Interviewer: A proline set within a helix marks this site on our target, cytochrome c from Alteromonadaceae. The binder is a nanobody, and numbering runs sequentially along each chain, not by an antibody scheme.

The target sequence is: MKSFTQSLAKCTLVAALLGASSITVAAEMSVKQAKSAVEFRQSIFQLLKSNIGPLGAMAKGRIPMNEAVIETNAIRMEQLSFMITDYFKADTRGTGVKSGSLDKIWEDQAGFAQKAQDLSTASAALLATVKAKDTANYKSAIGAVGKTCKACHDDYKAD

The starting binder is: EVQLVESGGGLVQPGGSLRLSCAASGFKVGDYLMSWVRQAPGKGLEWVSYIFPFGGSTNYADSVKGRFTISRDNSKNTLYLQMNSLRAEDTASYYCARFGWFDDDEDVWGQGTLVTVSS

A model of the two together, with the target as the first chain:
């Protein structure tokens, strides 16, 4: 029962009273919106980092292979990687908000999307490997995931 | 720079308890998988326990499960190992470690702290 918010949907008249500021909302982000967008992007990558780190330790032989962890984290990484391109659609470069991302992301969206898809594909392959109990290939399947992370960072992450 | 320093080792009788600490500098322990690894005299490295970043899920070697507890205090940037019901076979140098990403070159190890369980 938010009829007042539906009354704000009649803001065609109010937007005219508020002048040009309502006209630009659809074309450009506010600084507040850009900060939120950058925070969501960073959160996706922090979650990816937290899920891939244990797998890297397993592949290096630092901790034992743990099939339940591999399965869980492969599922998570596949889903997180599907989110990447959606959360990078809004171009935040013109807002003054700092980001670790290179301009190339928005100049080559198809290439960026392919890198995100490569991560999804490698994550799905790791999941299939662990579900099949194909223990001889656990290390190489984890390594394939790591290579997709590196490939994206080399092309699209500022350092 | 990046450093791990263990403390709290010593001589303890069988059935006793000991708490190891691992102070970290140069990074946040909550952001990484952190581990305890031990080396008994004349033997190879044996993984003991790890704690996941952020959410802090834990895992243990079967030999210590139910007796040892890994934890961390992010405000002190310190990792802990609570060791209860100690046995002679727990005698070892105990190391804390941060294991790197895939192509991250360096795992970070502490210098170790000696735990001796003897009557």
């Amino acid at each position: 029962m938010k009829s007042f918010t539906q009354s704000l949907a009649k803001c065609t008249l109010v937007a005219a009273l508020l002048g040009a500021s309502s006209i630009t909302v659809a074309a450009e982000m506010s600084v507040k919106q850009a900060k939120s967008a950058v925070e969501f992007r960073q959160s996706i990558f922090q979650l990816l980092k937290s899920n891939i780190g244990p797998l890297g330790a397993m592949a290096k032989g630092r901790i034992p292979m743990n099939e339940a962890v591999i399965e869980t984290n492969a599922i998570r990484m596949e889903q997180l990687s599907f989110m990447i391109t959606d959360y990078f659609k809004a171009d935040t470069r013109g807002t003054g908000v700092k980001s670790g991302s290179l301009d190339k992301i928005w100049e080559d969206q198809a290439g960026f999307a392919q890198k995100a898809q490569d991560l999804s594909t490698a994550s799905a392959a790791l999941l299939a490997t662990v579900k099949a109990k194909d223990t001889a290939n656990y290390k190489s399947a984890i390594g394939a995931v790591g290579k997709t992370c590196k490939a994206c960072h080399d092309d699209y992450k500022a350092d | 720079e990046v450093q791990l320093v263990e403390s709290g080792g010593g001589l303890v009788q069988p059935g006793g308890s000991l708490r190891l600490s691992c102070a970290a500098s140069g990074f946040k322990v909550g952001d990484y998988l952190m581990s305890w690894v031990r080396q008994a005299p004349g033997k190879g490295l044996e993984w003991v326990s790890y704690i996941f970043p952020f959410g802090g899920s834990t895992n243990y070697a079967d030999s210590v499960k139910g007796r040892f507890t890994i934890s961390r205090d992010n405000s002190k940037n310190t990792l802990y190992l609570q060791m209860n019901s100690l046995r002679a076979e727990d005698t070892a140098s105990y190391y804390c470690a941060r294991f790197g990403w895939f192509d991250d070159d360096e795992d970070v190890w502490g210098q170790g702290t000696l735990v001796t369980v003897s009557s």

What is the evidence here?

Designer: Every structure and every conclusion about binding comes from computational prediction, not from measurement. Each variant is compared with the parent sequence, meaning the best design up to that point.

Interviewer: Does P53H, in CDR2, make the nanobody a weaker binder?

Designer: No, it is predicted to be a stronger one. The binder's proline rests against target Ser50, while histidine keeps that contact and also reaches target Pro54. The larger ring probably covers more of the helix. P53H is carried forward.

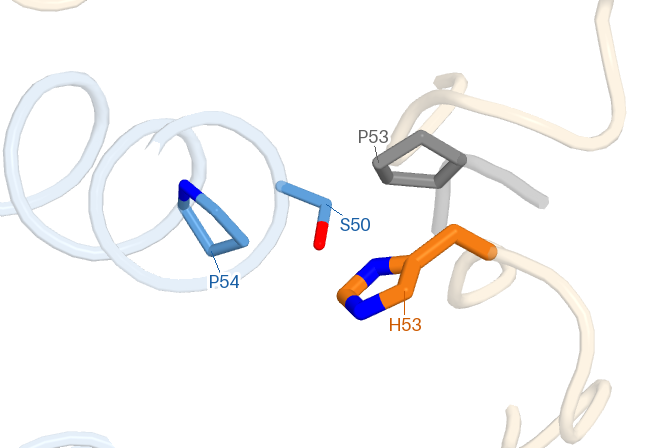
P53H beside target Ser50 and Pro54, with the old side chain gray, the new one orange and target residues blue. Each close-up shows one of several predicted models, with close polar atoms joined by dashes; the description keeps to bonds found in a majority of the models.

Interviewer: Characterise the effect of G100R, in CDR3.

Designer: Unfavourable: predicted binding suffers. Glycine makes a backbone hydrogen bond to target Lys60. Arginine lies against that lysine without the bond, bringing two positive charges together, and repulsion is a likely cause. Binder Phe102 also shifts, leaving target Cys149 and meeting Gly56 and Ile142. The parent keeps glycine.

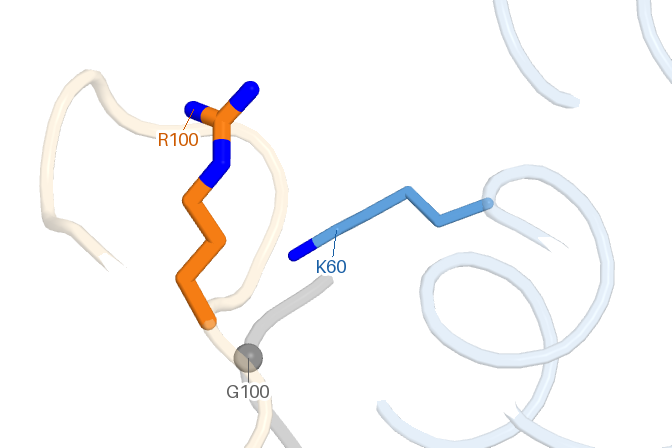
G100R with target Lys60.

Interviewer: After L33F, in CDR1, does the binder attach better than before?

Designer: Yes, in the model it attaches better. Leucine touches target Pro54 and Ile63, and phenylalanine adds Ala57, suggesting that a broad ring fills this nonpolar patch more fully. CDR3 adjusts too: binder Asp104 gains a salt bridge to target Lys150, binder Phe102 trades target Cys149 for Ile142, and binder Trp101 leaves target Gly56. L33F is kept.

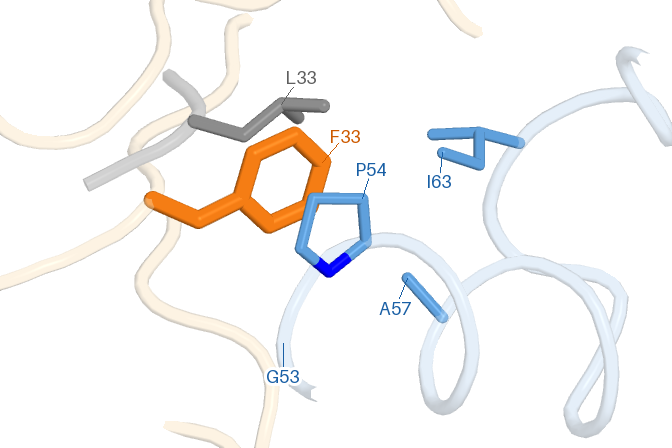
L33F with target Gly53, Pro54, Ala57 and Ile63.

Interviewer: Would swapping the parent sequence for the F99D variant improve our hit?

Designer: No, the prediction is a large setback. In CDR3, Phe99 lies against target Ala57 and Arg62. With aspartate, the binder cannot be placed reliably, so there are no new contacts to interpret. An acid might seem suited to a nearby arginine, but losing the ring and partly burying a charge plausibly costs much more. Phenylalanine stays.

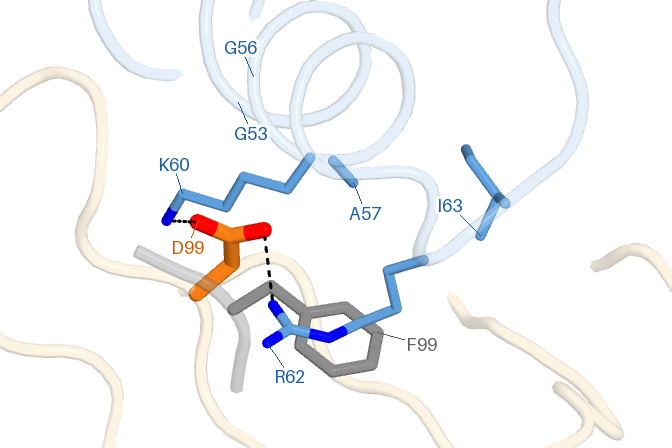
F99D with target Gly53, Gly56, Ala57, Lys60, Arg62 and Ile63.

Interviewer: Do V29F and G30M together strengthen binding?

Designer: Yes, computed binding strengthens. Neither CDR1 position has a consistent contact with the target before or after, so the contacts do not explain the gain. An effect on loop shape is possible, but neither replacement can be credited alone. Both enter the parent sequence.

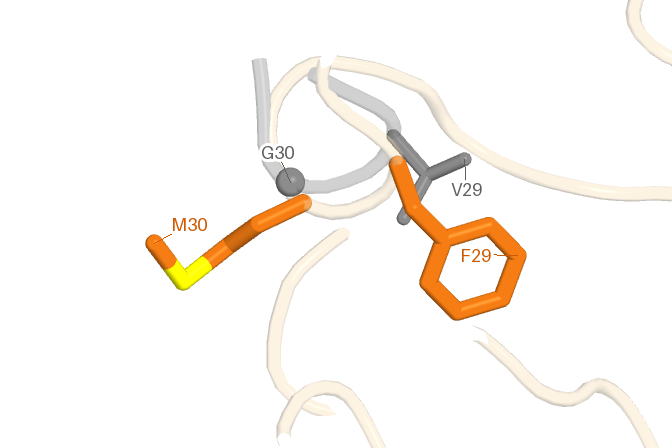
V29F and G30M, with no target residue close enough to be drawn.

Interviewer: Imagine a version differing from the parent only by D31K and G55N. How would its affinity compare?

Designer: Its expected affinity is higher. In CDR1, Asp31 has no lasting contact, and lysine only grazes target Gln46. Position 55, in CDR2, has no regular partner either way. Elsewhere, hydrogen bonds appear from binder Tyr50 to target Asn66 and from binder His53 to target Ser50. The benefit may therefore be indirect, through better alignment of CDR2. The replacements go forward as a pair.

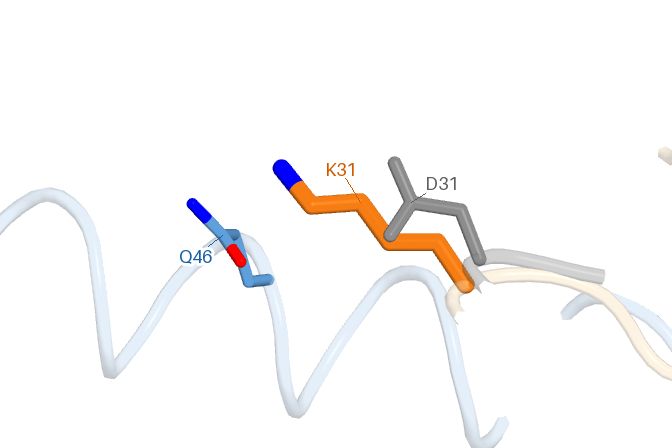
D31K with target Gln46.

Interviewer: Does G100D make this a weaker binder?

Designer: No, predicted binding is essentially unchanged. Aspartate preserves the backbone hydrogen bond to target Lys60 and avoids the like-charge pairing seen with arginine. It forms no salt bridge, though, and binder Tyr50 loses its bond to target Asn66. An opposite charge nearby does not guarantee a gain. The parent stays as it is.

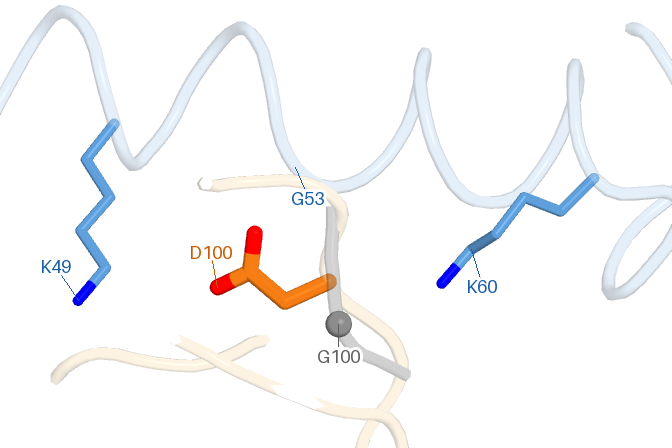
G100D with target Lys49, Gly53 and Lys60.

Interviewer: Characterise the combined effect of S35R and F102H.

Designer: Strongly unfavourable: modelled binding suffers badly. In the parent, Ser35 of CDR1 just brushes target Ile63, and Phe102 of CDR3 leans on target Gly146 and Lys150. The variant has no dependable bound arrangement. A long, charged arginine may fit poorly beside the nonpolar isoleucine, but its effect cannot be separated from the histidine's. Neither is kept.

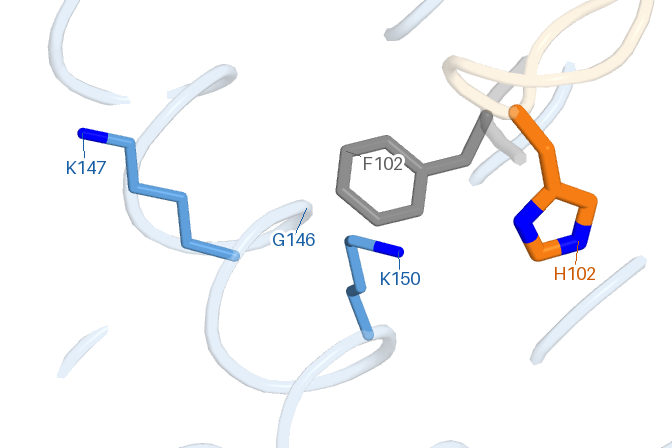
F102H with target Gly146, Lys147 and Lys150.

Interviewer: After F102G alone, does the binder attach better?

Designer: No, it is predicted to attach about as before. Removing the ring gives up the contacts with target Gly146 and Lys150, and glycine makes no steady ones in their place. This suggests that the ring contributes little overall, despite touching the target. The parent is unchanged.

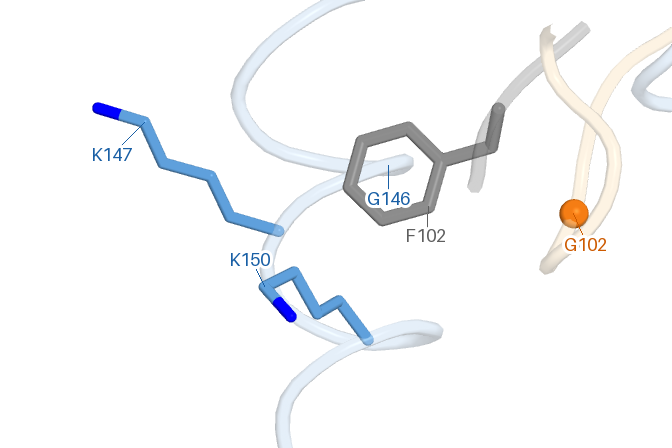
F102G with target Gly146, Lys147 and Lys150.

Interviewer: Would moving to the D104S variant improve our hit?

Designer: No, the model makes it a lateral change. Asp104, in CDR3, hydrogen bonds to target His153, whereas serine finds no stable partner. The bond from binder Tyr50 to target Asn66 also disappears. Such polar contacts may be worth little because water can substitute for them. Aspartate remains.

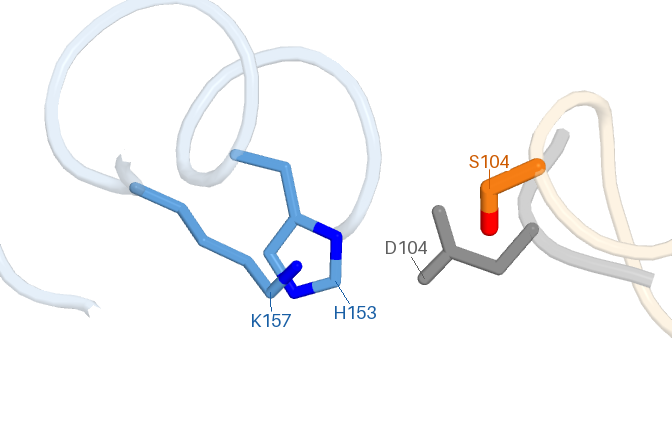
D104S with target His153 and Lys157.

Interviewer: Does D105P, next along CDR3, strengthen binding?

Designer: No, computed binding stays about the same. Aspartate forms a salt bridge with target Lys49, while proline merely skims target Lys60. However, binder Asp104 takes over the bridge to Lys49, which may offset the loss. The proline is not adopted.

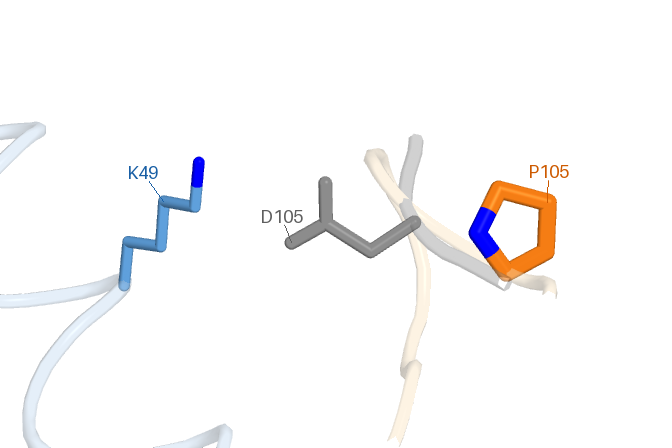
D105P with target Lys49.

Interviewer: Imagine the parent with only D105E changed. How would its affinity compare?

Designer: Predicted affinity is comparable. Glutamate has the same charge on a longer side chain and keeps the salt bridge to target Lys49. A flexible lysine can presumably accommodate either length. The parent retains Asp105.

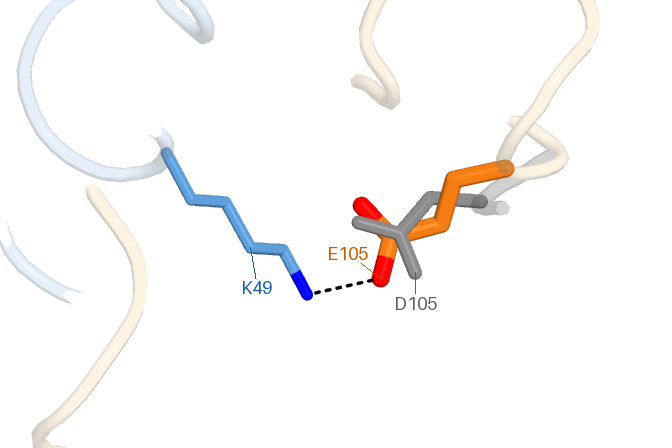
D105E with target Lys49.

Interviewer: Do F33W and F52S together make a weaker binder?

Designer: Yes, far weaker in the prediction. In the parent, Phe33 covers target Gly53, Pro54 and Ile63, while Phe52 in CDR2 meets target Pro54 and Val69. Tryptophan holds on to Pro54 alone, and serine makes no persistent contact. The likely problem is reduced nonpolar coverage around the proline, though either replacement could be responsible. Both phenylalanines stay.

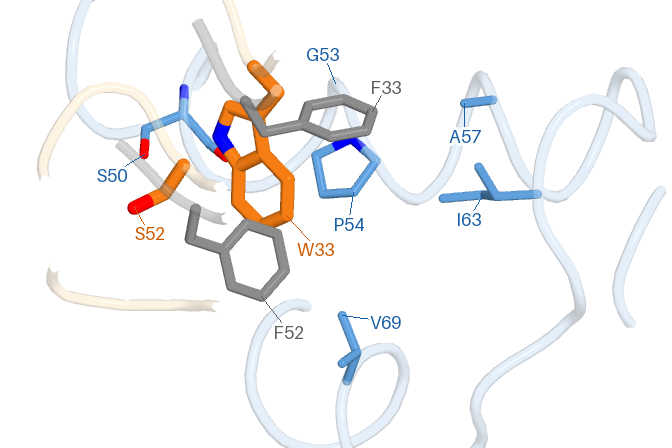
F33W and F52S with target Ser50, Gly53, Pro54, Ala57, Ile63 and Val69.

Interviewer: Characterise the effect of combining G100D with F102G.

Designer: Favourable: predicted binding improves, although each replacement alone is neutral. Asp100 retains the backbone hydrogen bond to target Lys60. Position 102 gives up target Gly146 and Lys150 and, as glycine, makes its own backbone bond to Lys60. Binder Asp104 gains a salt bridge to target Arg62, and framework Trp109 settles against the same arginine, while binder Phe33 loses target Gly53. Moving the flexible glycine along CDR3 may allow a loop shape that neither replacement produces separately. Both are carried forward.

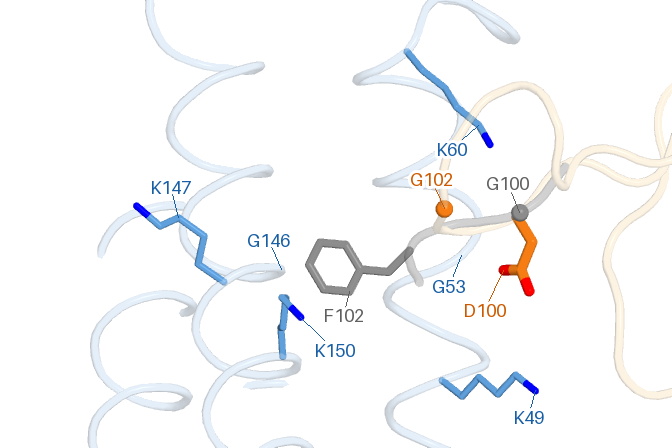
G100D and F102G with target Lys49, Gly53, Lys60, Gly146, Lys147 and Lys150.

Interviewer: After F54W, in CDR2, does the binder attach better?

Designer: No, modelled attachment is about as before. Phenylalanine makes only glancing contact with target Ser50 and Arg76, and tryptophan rests on target Pro54. Binder Phe33 and Phe52 already cover that proline, so another ring may add little. The parent keeps Phe54.

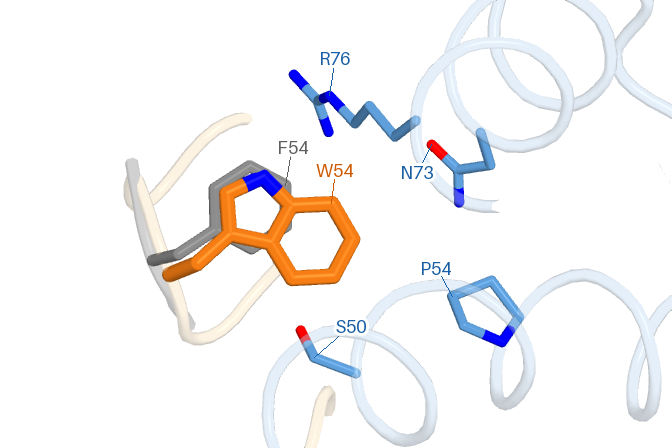
F54W with target Ser50, Pro54, Asn73 and Arg76.

Interviewer: Would swapping the parent for a variant with Y32W and W101Q improve our hit?

Designer: No, it is a major predicted setback. In CDR1, Tyr32 lightly touches target Lys49, and its replacement has no steady contact. In CDR3, Trp101 spans target Ile52, Leu55, Gly56, Ile142 and Gly146, whereas glutamine meets only target Gly53.

The backbone bonds from binder Asp100 and Gly102 to target Lys60 vanish, as does the bridge from binder Asp104 to target Arg62. New salt bridges, from binder Asp100 to target Lys60 and binder Asp103 to target Lys49, evidently do not compensate. Losing the large ring at 101 is a plausible cause, but this variant does not isolate it. Neither replacement is kept.

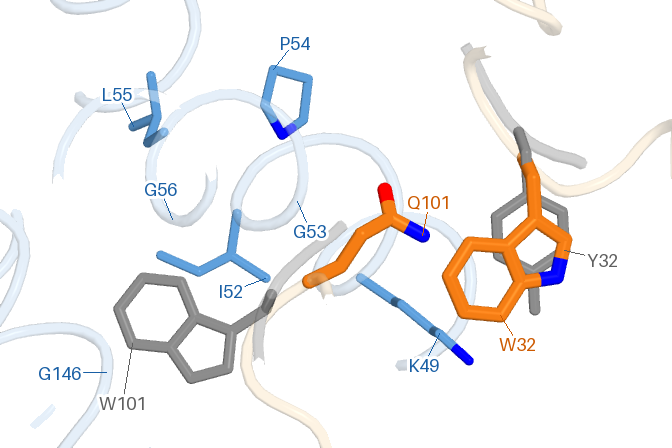
W101Q and Y32W with target Lys49, Ile52, Gly53, Pro54, Leu55, Gly56 and Gly146.

Interviewer: Which design is best overall?

Designer: The one carrying V29F, G30M, D31K, L33F, P53H, G55N, G100D and F102G. It is predicted to bind far better than the starting nanobody, and its interface is modelled with confidence.

Its sequence is: EVQLVESGGGLVQPGGSLRLSCAASGFKFMKYFMSWVRQAPGKGLEWVSYIFHFNGSTNYADSVKGRFTISRDNSKNTLYLQMNSLRAEDTASYYCARFDWGDDDEDVWGQGTLVTVSS

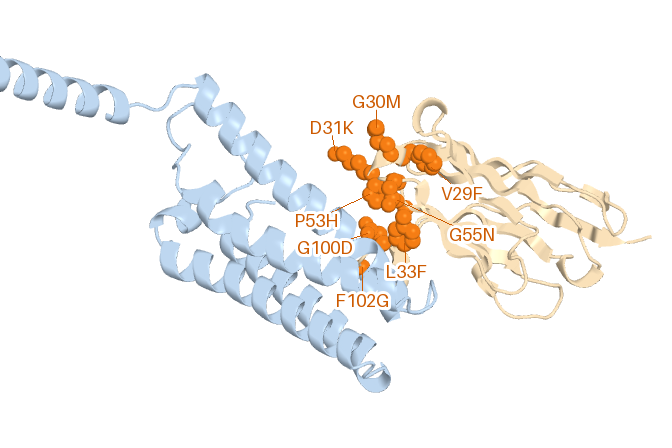
The whole final complex, with the target pale blue, the binder pale orange and side chains that differ from the start as orange spheres.

Interviewer: What does this target want from a binder?

Designer: The predictions favor aromatic coverage of the nonpolar surface around target Pro54 and Ile63, supplied by binder Phe33, Trp47, Tyr50, Phe52 and Phe99. Binder Trp101 covers another patch, around target Ile52, Leu55 and Ile142. At binder position 53, histidine is preferred to proline and can hydrogen bond to target Ser50.

They also favor a CDR3 that offers backbone and acidic groups to target Lys60 and Arg62. Binder Asp100 and Gly102, which help only as a pair, bond to the lysine through their backbones. Binder Asp104 bridges to the arginine, and Asp107 to both. Binder positions 54, 104 and 105 tolerate the replacements tried, while the gains from the pairs at 29 and 30 and at 31 and 55 come with hardly any direct contact.

The predictions argue against arginine at binder position 100, beside target Lys60, and against aspartate at 99. With less certainty, because the evidence comes from paired replacements, they also discourage trading the rings at 52 or 101 for smaller polar side chains, or placing a bulky charged residue at 35.